The target was a STAS-like domain-containing protein from Paenibacillaceae.

Target sequence: MLIRFVELNELTTTREGGREAKRNFIPVIRAASASNPIIFDFAGVTSISSSFADEFFGKLINDMGFTDFKAVTTFRNMNPFVSNVIRNSIFHRNSELIGTT

Starting antibody Fv, with heavy (HC) and light (LC) chains each numbered sequentially: VH: QVQLVQSGAEVKKPGASVKVSCKASGYTFTDYGITWVRQAPGQGLEWMGWIYPLEVLTNYAQRLQGRVTMTTDTSTSTAYMELRSLRSDDTAVYYCARGGDSDDIDTYFAFDPWGQGTLVTVSS VL: DIQMTQSPSSLSASVGDRVTITCRASQSIFIFLNWYQQKPGKAPKLLISAASRLQSGVPSRFSGSGSGTDFTLTISSLQPDDFATYYCQQTISTPYTFGQGTKLEIK

The predicted pose of the binder on its target:
């Protein structure tokens, strides 16, 4: 399943947009597997807000755990700023789970 | 074979500028970022910054801000690093390295491969 | 800036020894840590990414572990080819700082 983030338009700029996007795609993400992963495609996306990334990716990782998330997802076409925002949302959520070993 | 080949050694005087080239081959140049790292003689590694050719995006280490410019020429698959107002403590081996794998969030800034290095000597 | 402190700064070991090198970050970096090997006169070579992912072509005697602030590179059975300086690097926050290095000498 391919998710083109450029098609989310202004949703990528707000926390509410991240919440809506997560809600809309959670059924498809739950159906994904290592042999049929979800592809997060960022072609045409120059930036996303940290609040969007937190609500979408941060909360997905809280729900699934990082290992399970990585097993069923792949990324494409991230520029370094987009990558950094997503990596920081992952870091933030895992830092708040103090005692993760 | 993914390769990064750098320009030859340079000797400069304080106050001059240097421009090091890094020619990439064996992959699609615009799909990956290029980072620059330097190593003073007998010292450790210092990250200088990165450039993302597809969108012409840069990020420089704060202590070099104002003195460094990173550019690319996509028609020749070549990255450049220019360091201005050289001082004797800029004497180092300068490396380019490929990073920015857009397919892997946790290894995005894992730098592989590296160029062979370019010695820049700054002496009066 | 996030400071990366390696221990020890140098060590000598014999072929066949198990070697452990540690890296401590001044603040949490989750798993966003790389290990590099550098031999004299050569560019660094990536060994491990994301704290524990072994790079393709790197011998299986190399392993990495840790998350948060404390990380370990282990060589399970030291070989003559492993004489080098080893660097950790964090990649969560710019500047992407390296540890000061650990020089491994073969007795």
């Amino acid at each position: 399943m391919l998710i083109r983030f450029v098609e989310l338009n202004e949703l990528t700029t707000t926390r509410e947009g991240g919440r809506e996007a997560k809600r809309n795609f959670i059924p498809v993400i739950r159906a994904a597997s290592a042999s049929n992963p979800i592809i997060f495609d960022f072609a045409g996306v120059t930036s996303i807000s940290s609040s969007f990334a937190d609500e979408f990716f941060g909360k997905l990782i809280n729900d699934m755990g990082f290992t399970d998330f990585k097993a069923v997802t792949t990324f494409r076409n991230m520029n370094p700023f987009v990558s950094n925002v997503i990596r920081n949302s992952i870091f933030h959520r895992n830092s708040e789970l103090i005692g993760t070993t | 074979q993914v390769q990064l080949v750098q320009s030859g050694a340079e000797v400069k005087k304080p106050g001059a500028s240097v421009k090091v080239s890094c020619k990439a081959s064996g992959y699609t140049f615009t799909d990956y970022g290029i980072t620059w790292v330097r190593q003073a003689p007998g010292q450790g590694l210092e990250w200088m910054g990165w450039i993302y050719p597809l969108e012409v995006l840069t990020n420089y280490a704060q202590r070099l801000q104002g003195r460094v410019t990173m550019t690319t020429d996509t028609s020749t698959s070549t990255a450049y690093m220019e360091l201005r107002s050289l001082r004797s403590d800029d004497t180092a081996v300068y490396y380019c390295a490929r990073g920015g794998d857009s397919d892997d969030i946790d290894t995005y800034f894992a730098f592989d491969p590296w160029g062979q290095g370019t010695l820049v000597t700054v002496s009066s | 800036d996030i400071q990366m402190t390696q221990s020890p700064s140098s060590l000598s070991a014999s072929v066949g020894d198990r070697v452990t090198i540690t890296c401590r970050a001044s603040q949490s970096i989750f798993i966003f840590l790389n290990w590099y090997q550098q031999k004299p006169g050569k560019a660094p070579k990536l060994l491990i990414s994301a704290a524990s992912r072994l790079q393709s072509g790197v011998p299986s005697r190399f392993s990495g572990s840790g998350s948060g602030t404390d990380f370990t590179l282990t060589i399970s059975s030291l070989q003559p080819d492993d004489f080098a300086t080893y660097y950790c690097q964090q990649t969560i926050s710019t500047p992407y700082t390296f540890g000061q290095g650990t020089k491994l000498e073969i007795k």

All structures and effects described here were computed, and remain unverified by measurement.

Round 1 changed HC Tyr108, LC Ser28 and LC Phe32 to Asp, and LC Ile92 to Glu. The predicted effect was much weaker binding than the starting design, which remained the reference. HC Tyr108 had hydrogen-bonded to the backbone of target Met78 and Asn79, while the LC residues had rested against target Arg87, Asn88 and Phe91. No reliable pose emerged, perhaps because so much negative charge was costly to bury.

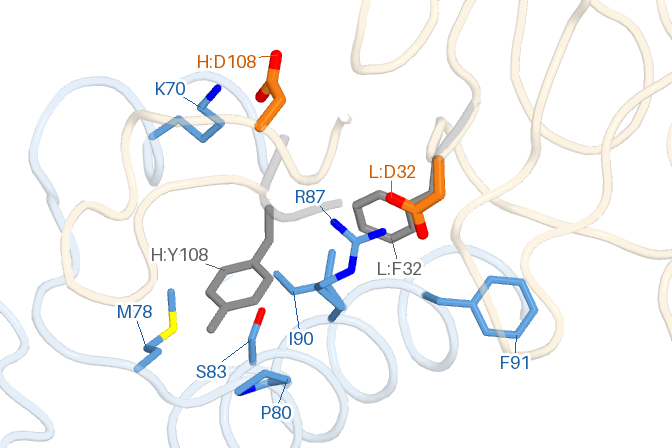
HC Tyr108 and LC Phe32 to Asp, overlaid on the earlier pose near target Met78, Pro80 and Arg87, with old side chains gray, new ones orange and the target blue. Here and below, any dashes link polar atoms that lie close in one sampled model; the text follows the consensus of the predictions, so the two can differ.

In round 2, bearing HC Gly33 to Ile and LC Ile29 to Tyr, the binder was predicted to bind far more strongly, and became the reference. HC Ile33 packed against target Pro80, where glycine had made no steady contact. LC Tyr29 only grazed target Phe91, as isoleucine had, and LC Ser28 lost its contact there. Covering the nonpolar proline ring was the likelier source of the gain, though neither change was tested alone.

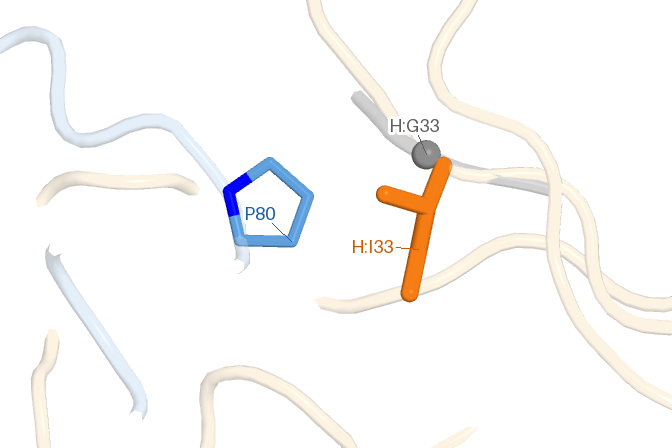
HC Gly33 to Ile beside target Pro80.

With round 3's HC Asn59 to Asp and LC Phe32 to Lys, the binder likely ranked below the reference. HC position 59 still only brushed target Phe81. LC Lys32 traded target Arg87 for Phe91, and nearby LC Phe30 shifted off target Phe66 and Ile90. A positive charge may have been a poor neighbor for the arginine.

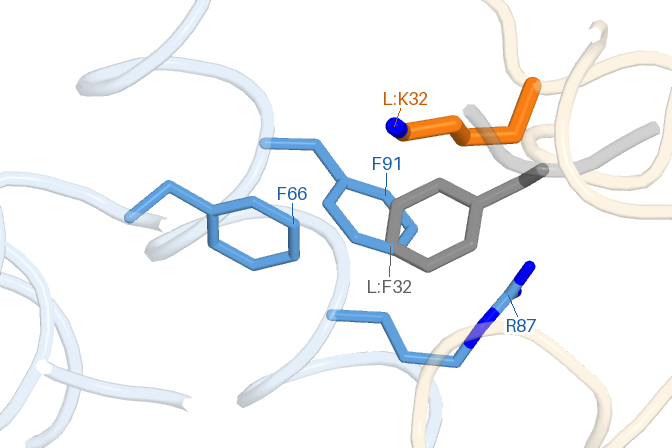
LC Phe32 to Lys with target Phe66, Arg87 and Phe91.

Round 4 combined HC Tyr32 to Gln, HC Ser102 to Asn, HC Tyr108 to Phe and LC Ile92 to Val. Had these been adopted, the target would have been held more weakly, as modelled. HC Phe108 kept its packing but lacked the hydroxyl that had bonded to target Met78, whose backbone now paired with that of HC Asn102. The smaller LC Val92 kept target Phe91 but lost Arg87 and Asn88, and LC Tyr96 lost its hydrogen bond to target Asn84. HC position 32 made no steady contact either way.

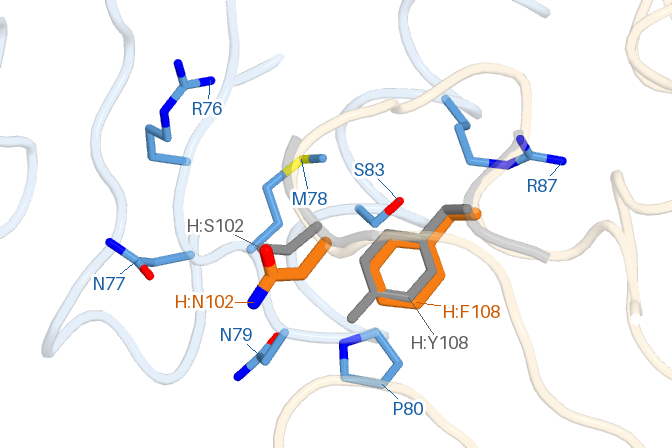
HC Tyr108 to Phe and Ser102 to Asn along target Asn77 to Pro80.

Carrying HC Ser102 to Asp and HC Tyr108 to Glu, the round 5 binder formed a much weaker predicted interaction. HC Asp102 lost serine's bond to the backbone of target Asn77. HC Glu108 bonded to target Ser83 but gave up tyrosine's packing and its bond to Met78. Carboxylates cannot donate hydrogen bonds to backbone carbonyls, which may explain the poor fit.

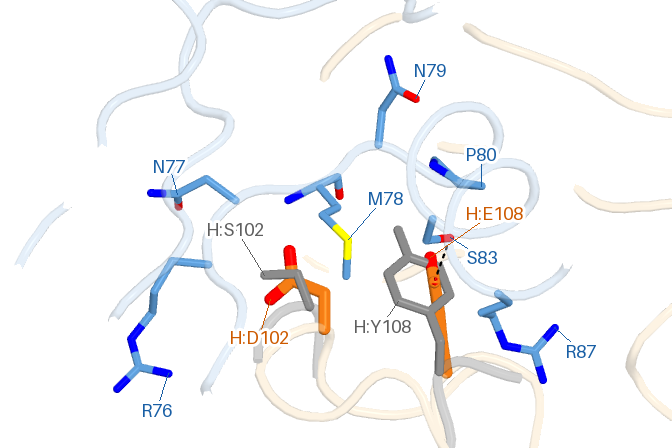
HC Tyr108 to Glu and Ser102 to Asp near target Asn77, Met78 and Ser83.

The predicted effect of round 6, HC Asp103 to Glu with HC Tyr108 to Phe, was weaker binding. The longer HC Glu103 only skimmed target Arg76, against which aspartate had packed, and HC Phe108 again lacked the bond to target Met78. New packing between LC Tyr29 and target Phe91 apparently did not compensate.

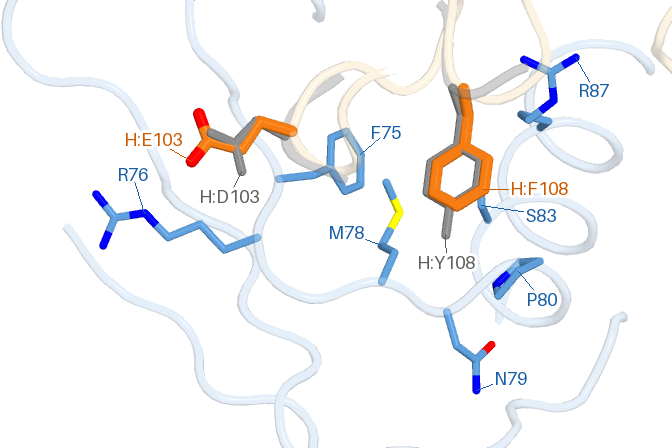
HC Tyr108 to Phe and Asp103 to Glu near target Arg76 and Met78.

Bearing HC Glu55 to Gln and LC Ile92 to Leu in round 7, the binder had essentially unchanged predicted strength, and the reference stayed. HC Gln55 preserved the hydrogen bond to target Asn79, suggesting that the charge was dispensable. LC Leu92 lost target Arg87 but kept Asn88 and Phe91.

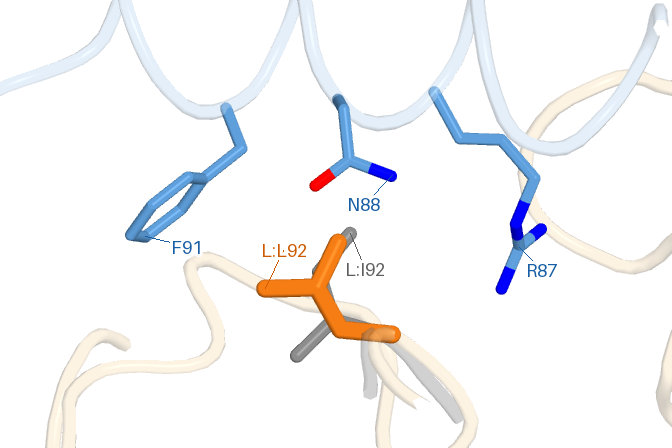
LC Ile92 to Leu with target Arg87, Asn88 and Phe91.

With HC Ser102 to Asn and HC Tyr108 to Leu, the round 8 binder likely ranked above the reference, and replaced it. HC Leu108 left target Met78 to pack on Ser83, Asn84 and Arg87. HC Asn102 took over tyrosine's bond to the Met78 backbone and bonded to Ser83 through its own backbone, while HC Asp103 gained bonds to the Asn77 and Met78 backbone. These gains apparently outweighed losing the salt bridge from HC Asp104 to target Lys70 and some HC Ile105 packing. Asn102 had fared differently beside Phe108 in round 4, so removing the ring may have made room for it.

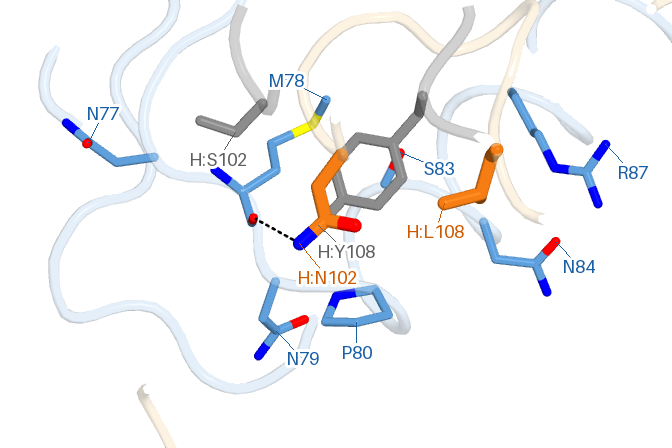
HC Tyr108 to Leu and Ser102 to Asn with target Met78, Ser83, Asn84 and Arg87.

Had round 9's HC Tyr32 to His and HC Ile33 to Asp been adopted, the predicted hold on the target would have loosened. HC position 32 stayed out of steady contact, and HC Asp33 lost isoleucine's packing on target Pro80. Although HC Phe109 now reached that proline, the result supported a nonpolar side chain at HC position 33.

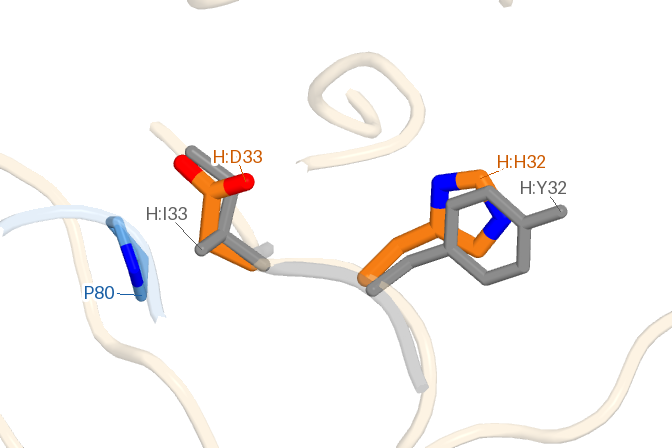
HC Ile33 to Asp and Tyr32 to His near target Pro80.

Carrying HC Trp50 to Phe and HC Leu57 to Pro in round 10, the binder roughly matched the reference in predicted strength, without displacing it. Both smaller residues lost their contacts with target Asn79 to Phe81, and HC Glu55 also let go of Asn79. HC Tyr52 picked up Phe81, but the contacts did not fully explain this tolerance.

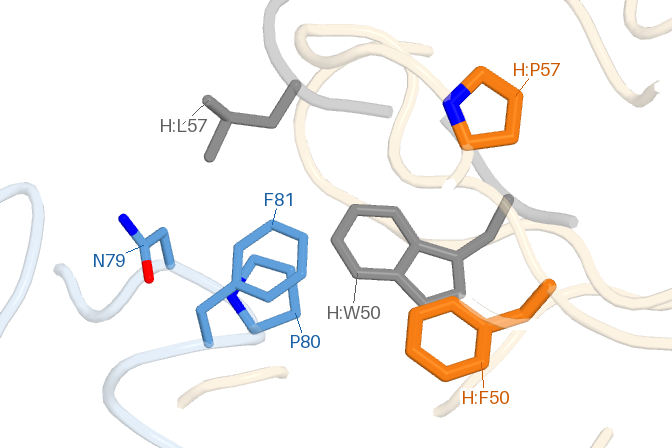
HC Trp50 to Phe and Leu57 to Pro near target Asn79, Pro80 and Phe81.

Round 11 changed HC Asp106 to Glu, LC Phe32 to Met, LC Ile92 to Leu and LC Tyr96 to Phe. The predicted effect was stronger binding, and this became the reference. HC Glu106 kept the salt bridge to target Lys70 and, being longer, also packed on Phe66, while HC Ile105 gained target Phe75 and Ile90. LC Met32 preserved phenylalanine's contacts with target Arg87 and Phe91, and LC positions 92 and 96 had little or no contact before or after. The added CDR-H3 packing was a plausible cause, though no change was isolated.

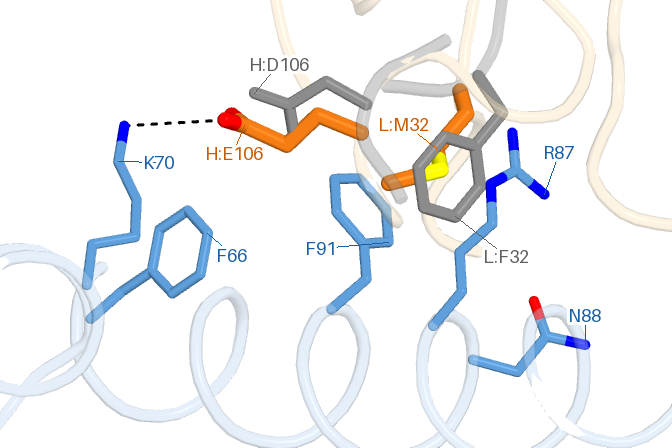
LC Phe32 to Met and HC Asp106 to Glu with target Phe66, Lys70, Arg87 and Phe91.

Bearing HC Ile105 to His and LC Leu92 to His in round 12, the binder was expected to bind less strongly. HC His105 kept the backbone bond to target Arg87 and reached Met78, Ser83 and Ile86, but lost Ile90, and HC Glu106 left target Phe66. LC position 92 still only grazed target Asn88. A polar ring probably suited the largely hydrophobic patch less well than isoleucine, despite touching more of it.

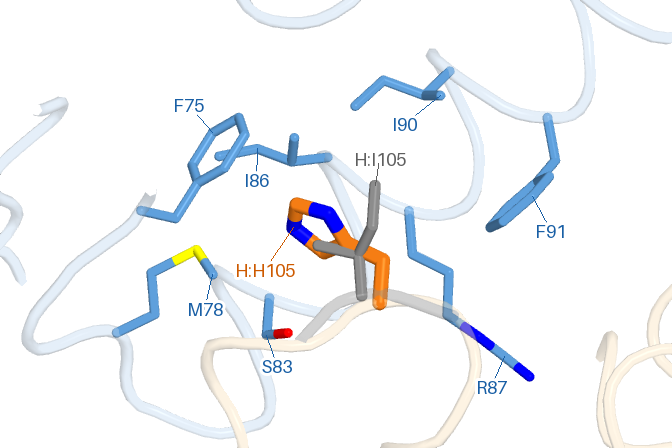
HC Ile105 to His among target Phe75, Met78, Ile86, Arg87 and Ile90.

With round 13's HC Glu55 to Leu, HC Leu57 to Lys, HC Leu108 to Pro and LC Phe30 to His, the binder likely ranked below the reference. HC Leu55 could not hydrogen-bond to target Asn79, and HC Lys57 kept only Phe81. HC Pro108 retained target Arg87 but lost Pro80, Ser83 and Asn84, and HC Asn102 lost its bond to Met78, so proline may have disturbed the loop. LC His30 gained a bond to the backbone of target Asn88, apparently too little to compensate.

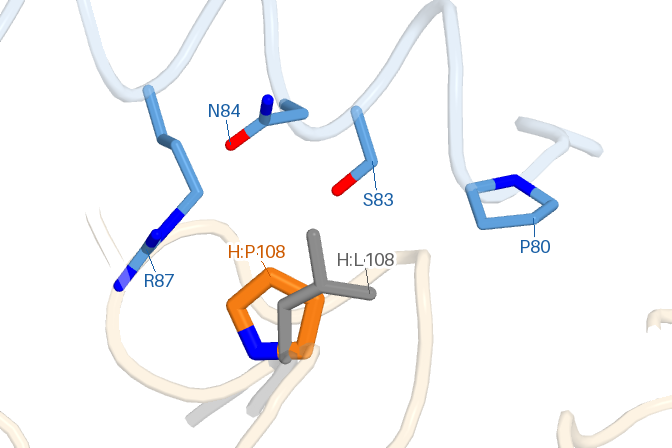
HC Leu108 to Pro with target Pro80, Ser83, Asn84 and Arg87.

Had round 14's HC Tyr52 to Arg and HC Glu55 to Ser been adopted, the predicted hold on the target would have been far weaker. The pose shifted: HC Arg52 left target Asn79 and Pro80 for Phe81, the short HC Ser55 lost Asn79, and HC Trp50 disengaged. Round 10 had tolerated similar losses with Tyr52 in place, suggesting that its ring helped seat CDR-H2.

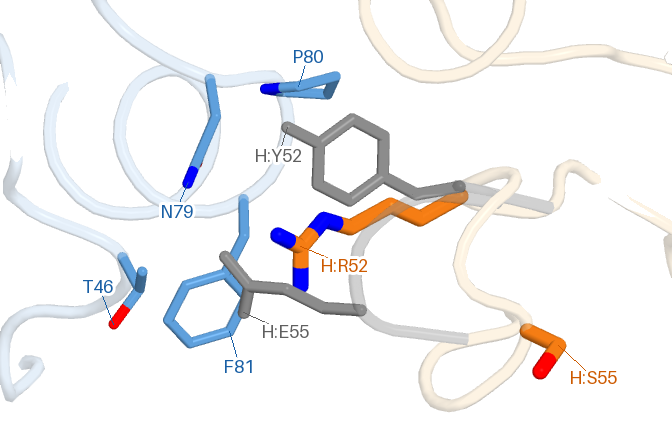
HC Tyr52 to Arg and Glu55 to Ser near target Asn79, Pro80 and Phe81, with the old binder overlaid on the new pose.

Carrying HC Asp103 to Ser, HC Ile105 to Gln, LC Phe30 to Val and LC Thr91 to Gln, the round 15 binder formed a far weaker predicted interaction. No dependable pose was found. HC Asp103 had bonded to the backbone of target Asn77 and Met78, HC Ile105 and LC Thr91 to Arg87, and LC Phe30 had covered Phe91 and Ser95. Disturbing several anchors at once probably mattered, but their shares could not be separated.

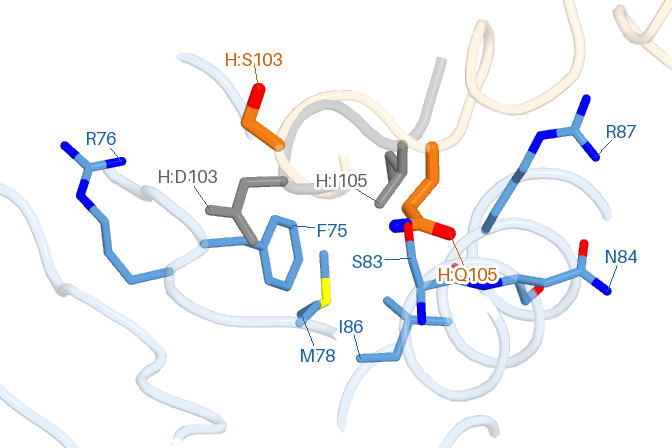
HC Ile105 to Gln and Asp103 to Ser, overlaid on the earlier pose near target Phe75, Met78 and Arg87.

The computed effect of round 16, HC Asn59 to Ser with HC Glu106 to Lys, was much weaker binding. HC position 59 lost only a glancing contact with target Phe81. HC Lys106 abandoned target Lys70 and Phe66 for Phe91, Leu97 and Thr100. Its new hydrogen bonds apparently could not replace the salt bridge broken by reversing the charge.

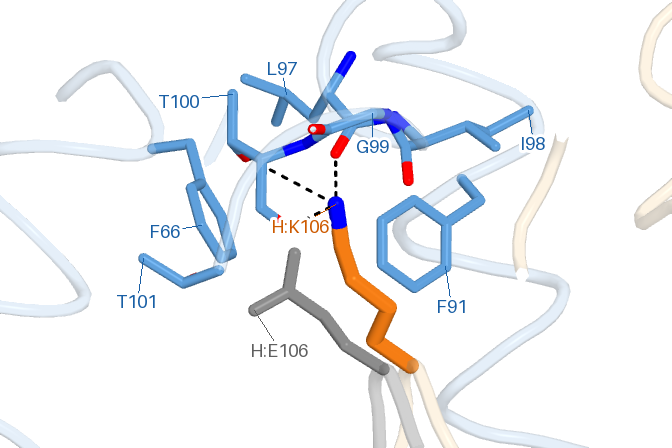
HC Glu106 to Lys with target Phe66, Phe91, Leu97 and Thr100.

Bearing LC Phe30 to Ile and LC Leu92 to His in round 17, the binder had about the same predicted strength, and the reference stayed. LC Ile30 lost target Phe91 and Ser95, LC His92 remained marginal, and HC Ile105 lost its backbone bond to target Arg87. The contacts did not explain why this cost so little, but the tolerance of LC His92 pointed toward HC His105 as the problem in round 12.

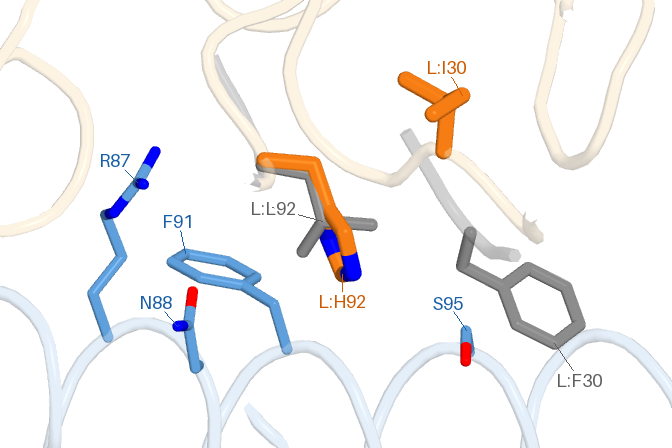
LC Phe30 to Ile and Leu92 to His near target Asn88, Phe91 and Ser95.

With LC Phe30 to Ala and LC Leu92 to Val, the round 18 binder likely ranked alongside the reference, which was retained. LC Ala30 kept target Phe91 but lost Ser95, and LC Val92, like leucine, just brushed Asn88. Neither position seemed to need a large side chain.

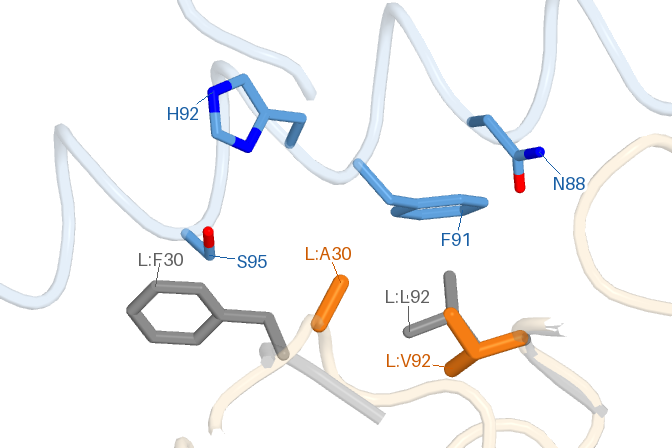
LC Phe30 to Ala and Leu92 to Val near target Asn88, Phe91 and Ser95.

The best design came from round 11, with a confidently modelled interface and far stronger predicted binding than the start. It carried HC Ile33, Asn102, Glu106 and Leu108, and LC Tyr29, Met32, Leu92 and Phe96.

Final sequence: VH: QVQLVQSGAEVKKPGASVKVSCKASGYTFTDYIITWVRQAPGQGLEWMGWIYPLEVLTNYAQRLQGRVTMTTDTSTSTAYMELRSLRSDDTAVYYCARGGDNDDIETLFAFDPWGQGTLVTVSS VL: DIQMTQSPSSLSASVGDRVTITCRASQSYFIMLNWYQQKPGKAPKLLISAASRLQSGVPSRFSGSGSGTDFTLTISSLQPDDFATYYCQQTLSTPFTFGQGTKLEIK

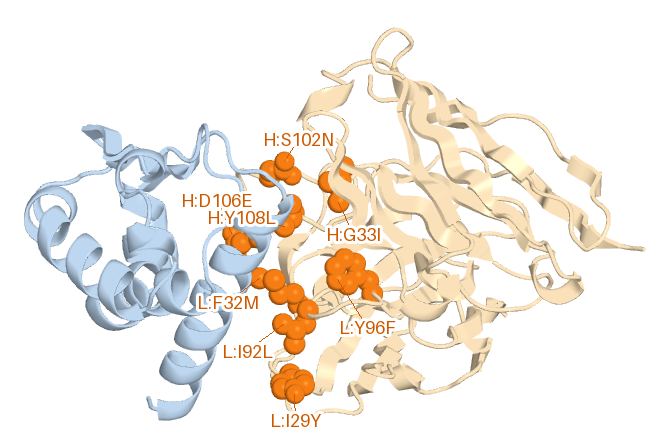
The final complex, with the target pale blue, the binder pale orange and side chains that differ from the start as orange spheres.

The predictions favored covering target Pro80 with HC Ile33 and Tyr52, and meeting the backbone of target Asn77 and Met78 with the polar HC Asn102 and Asp103, paired with a compact aliphatic Leu108. They also favored hydrophobic HC Ile105 against target Phe75 and Ile90, and an acid at HC position 106 for target Lys70, preferably one long enough to reach Phe66. Target Arg87 was best accompanied by an uncharged LC residue 32 and hydrogen bonds from LC Thr91. HC positions 50 and 57 and LC positions 30 and 92 tolerated some smaller side chains. The combinations to avoid put acids at HC positions 33, 102 or 108, either charge at LC position 32, polar residues at HC position 105, or positive charge at HC positions 52 or 106.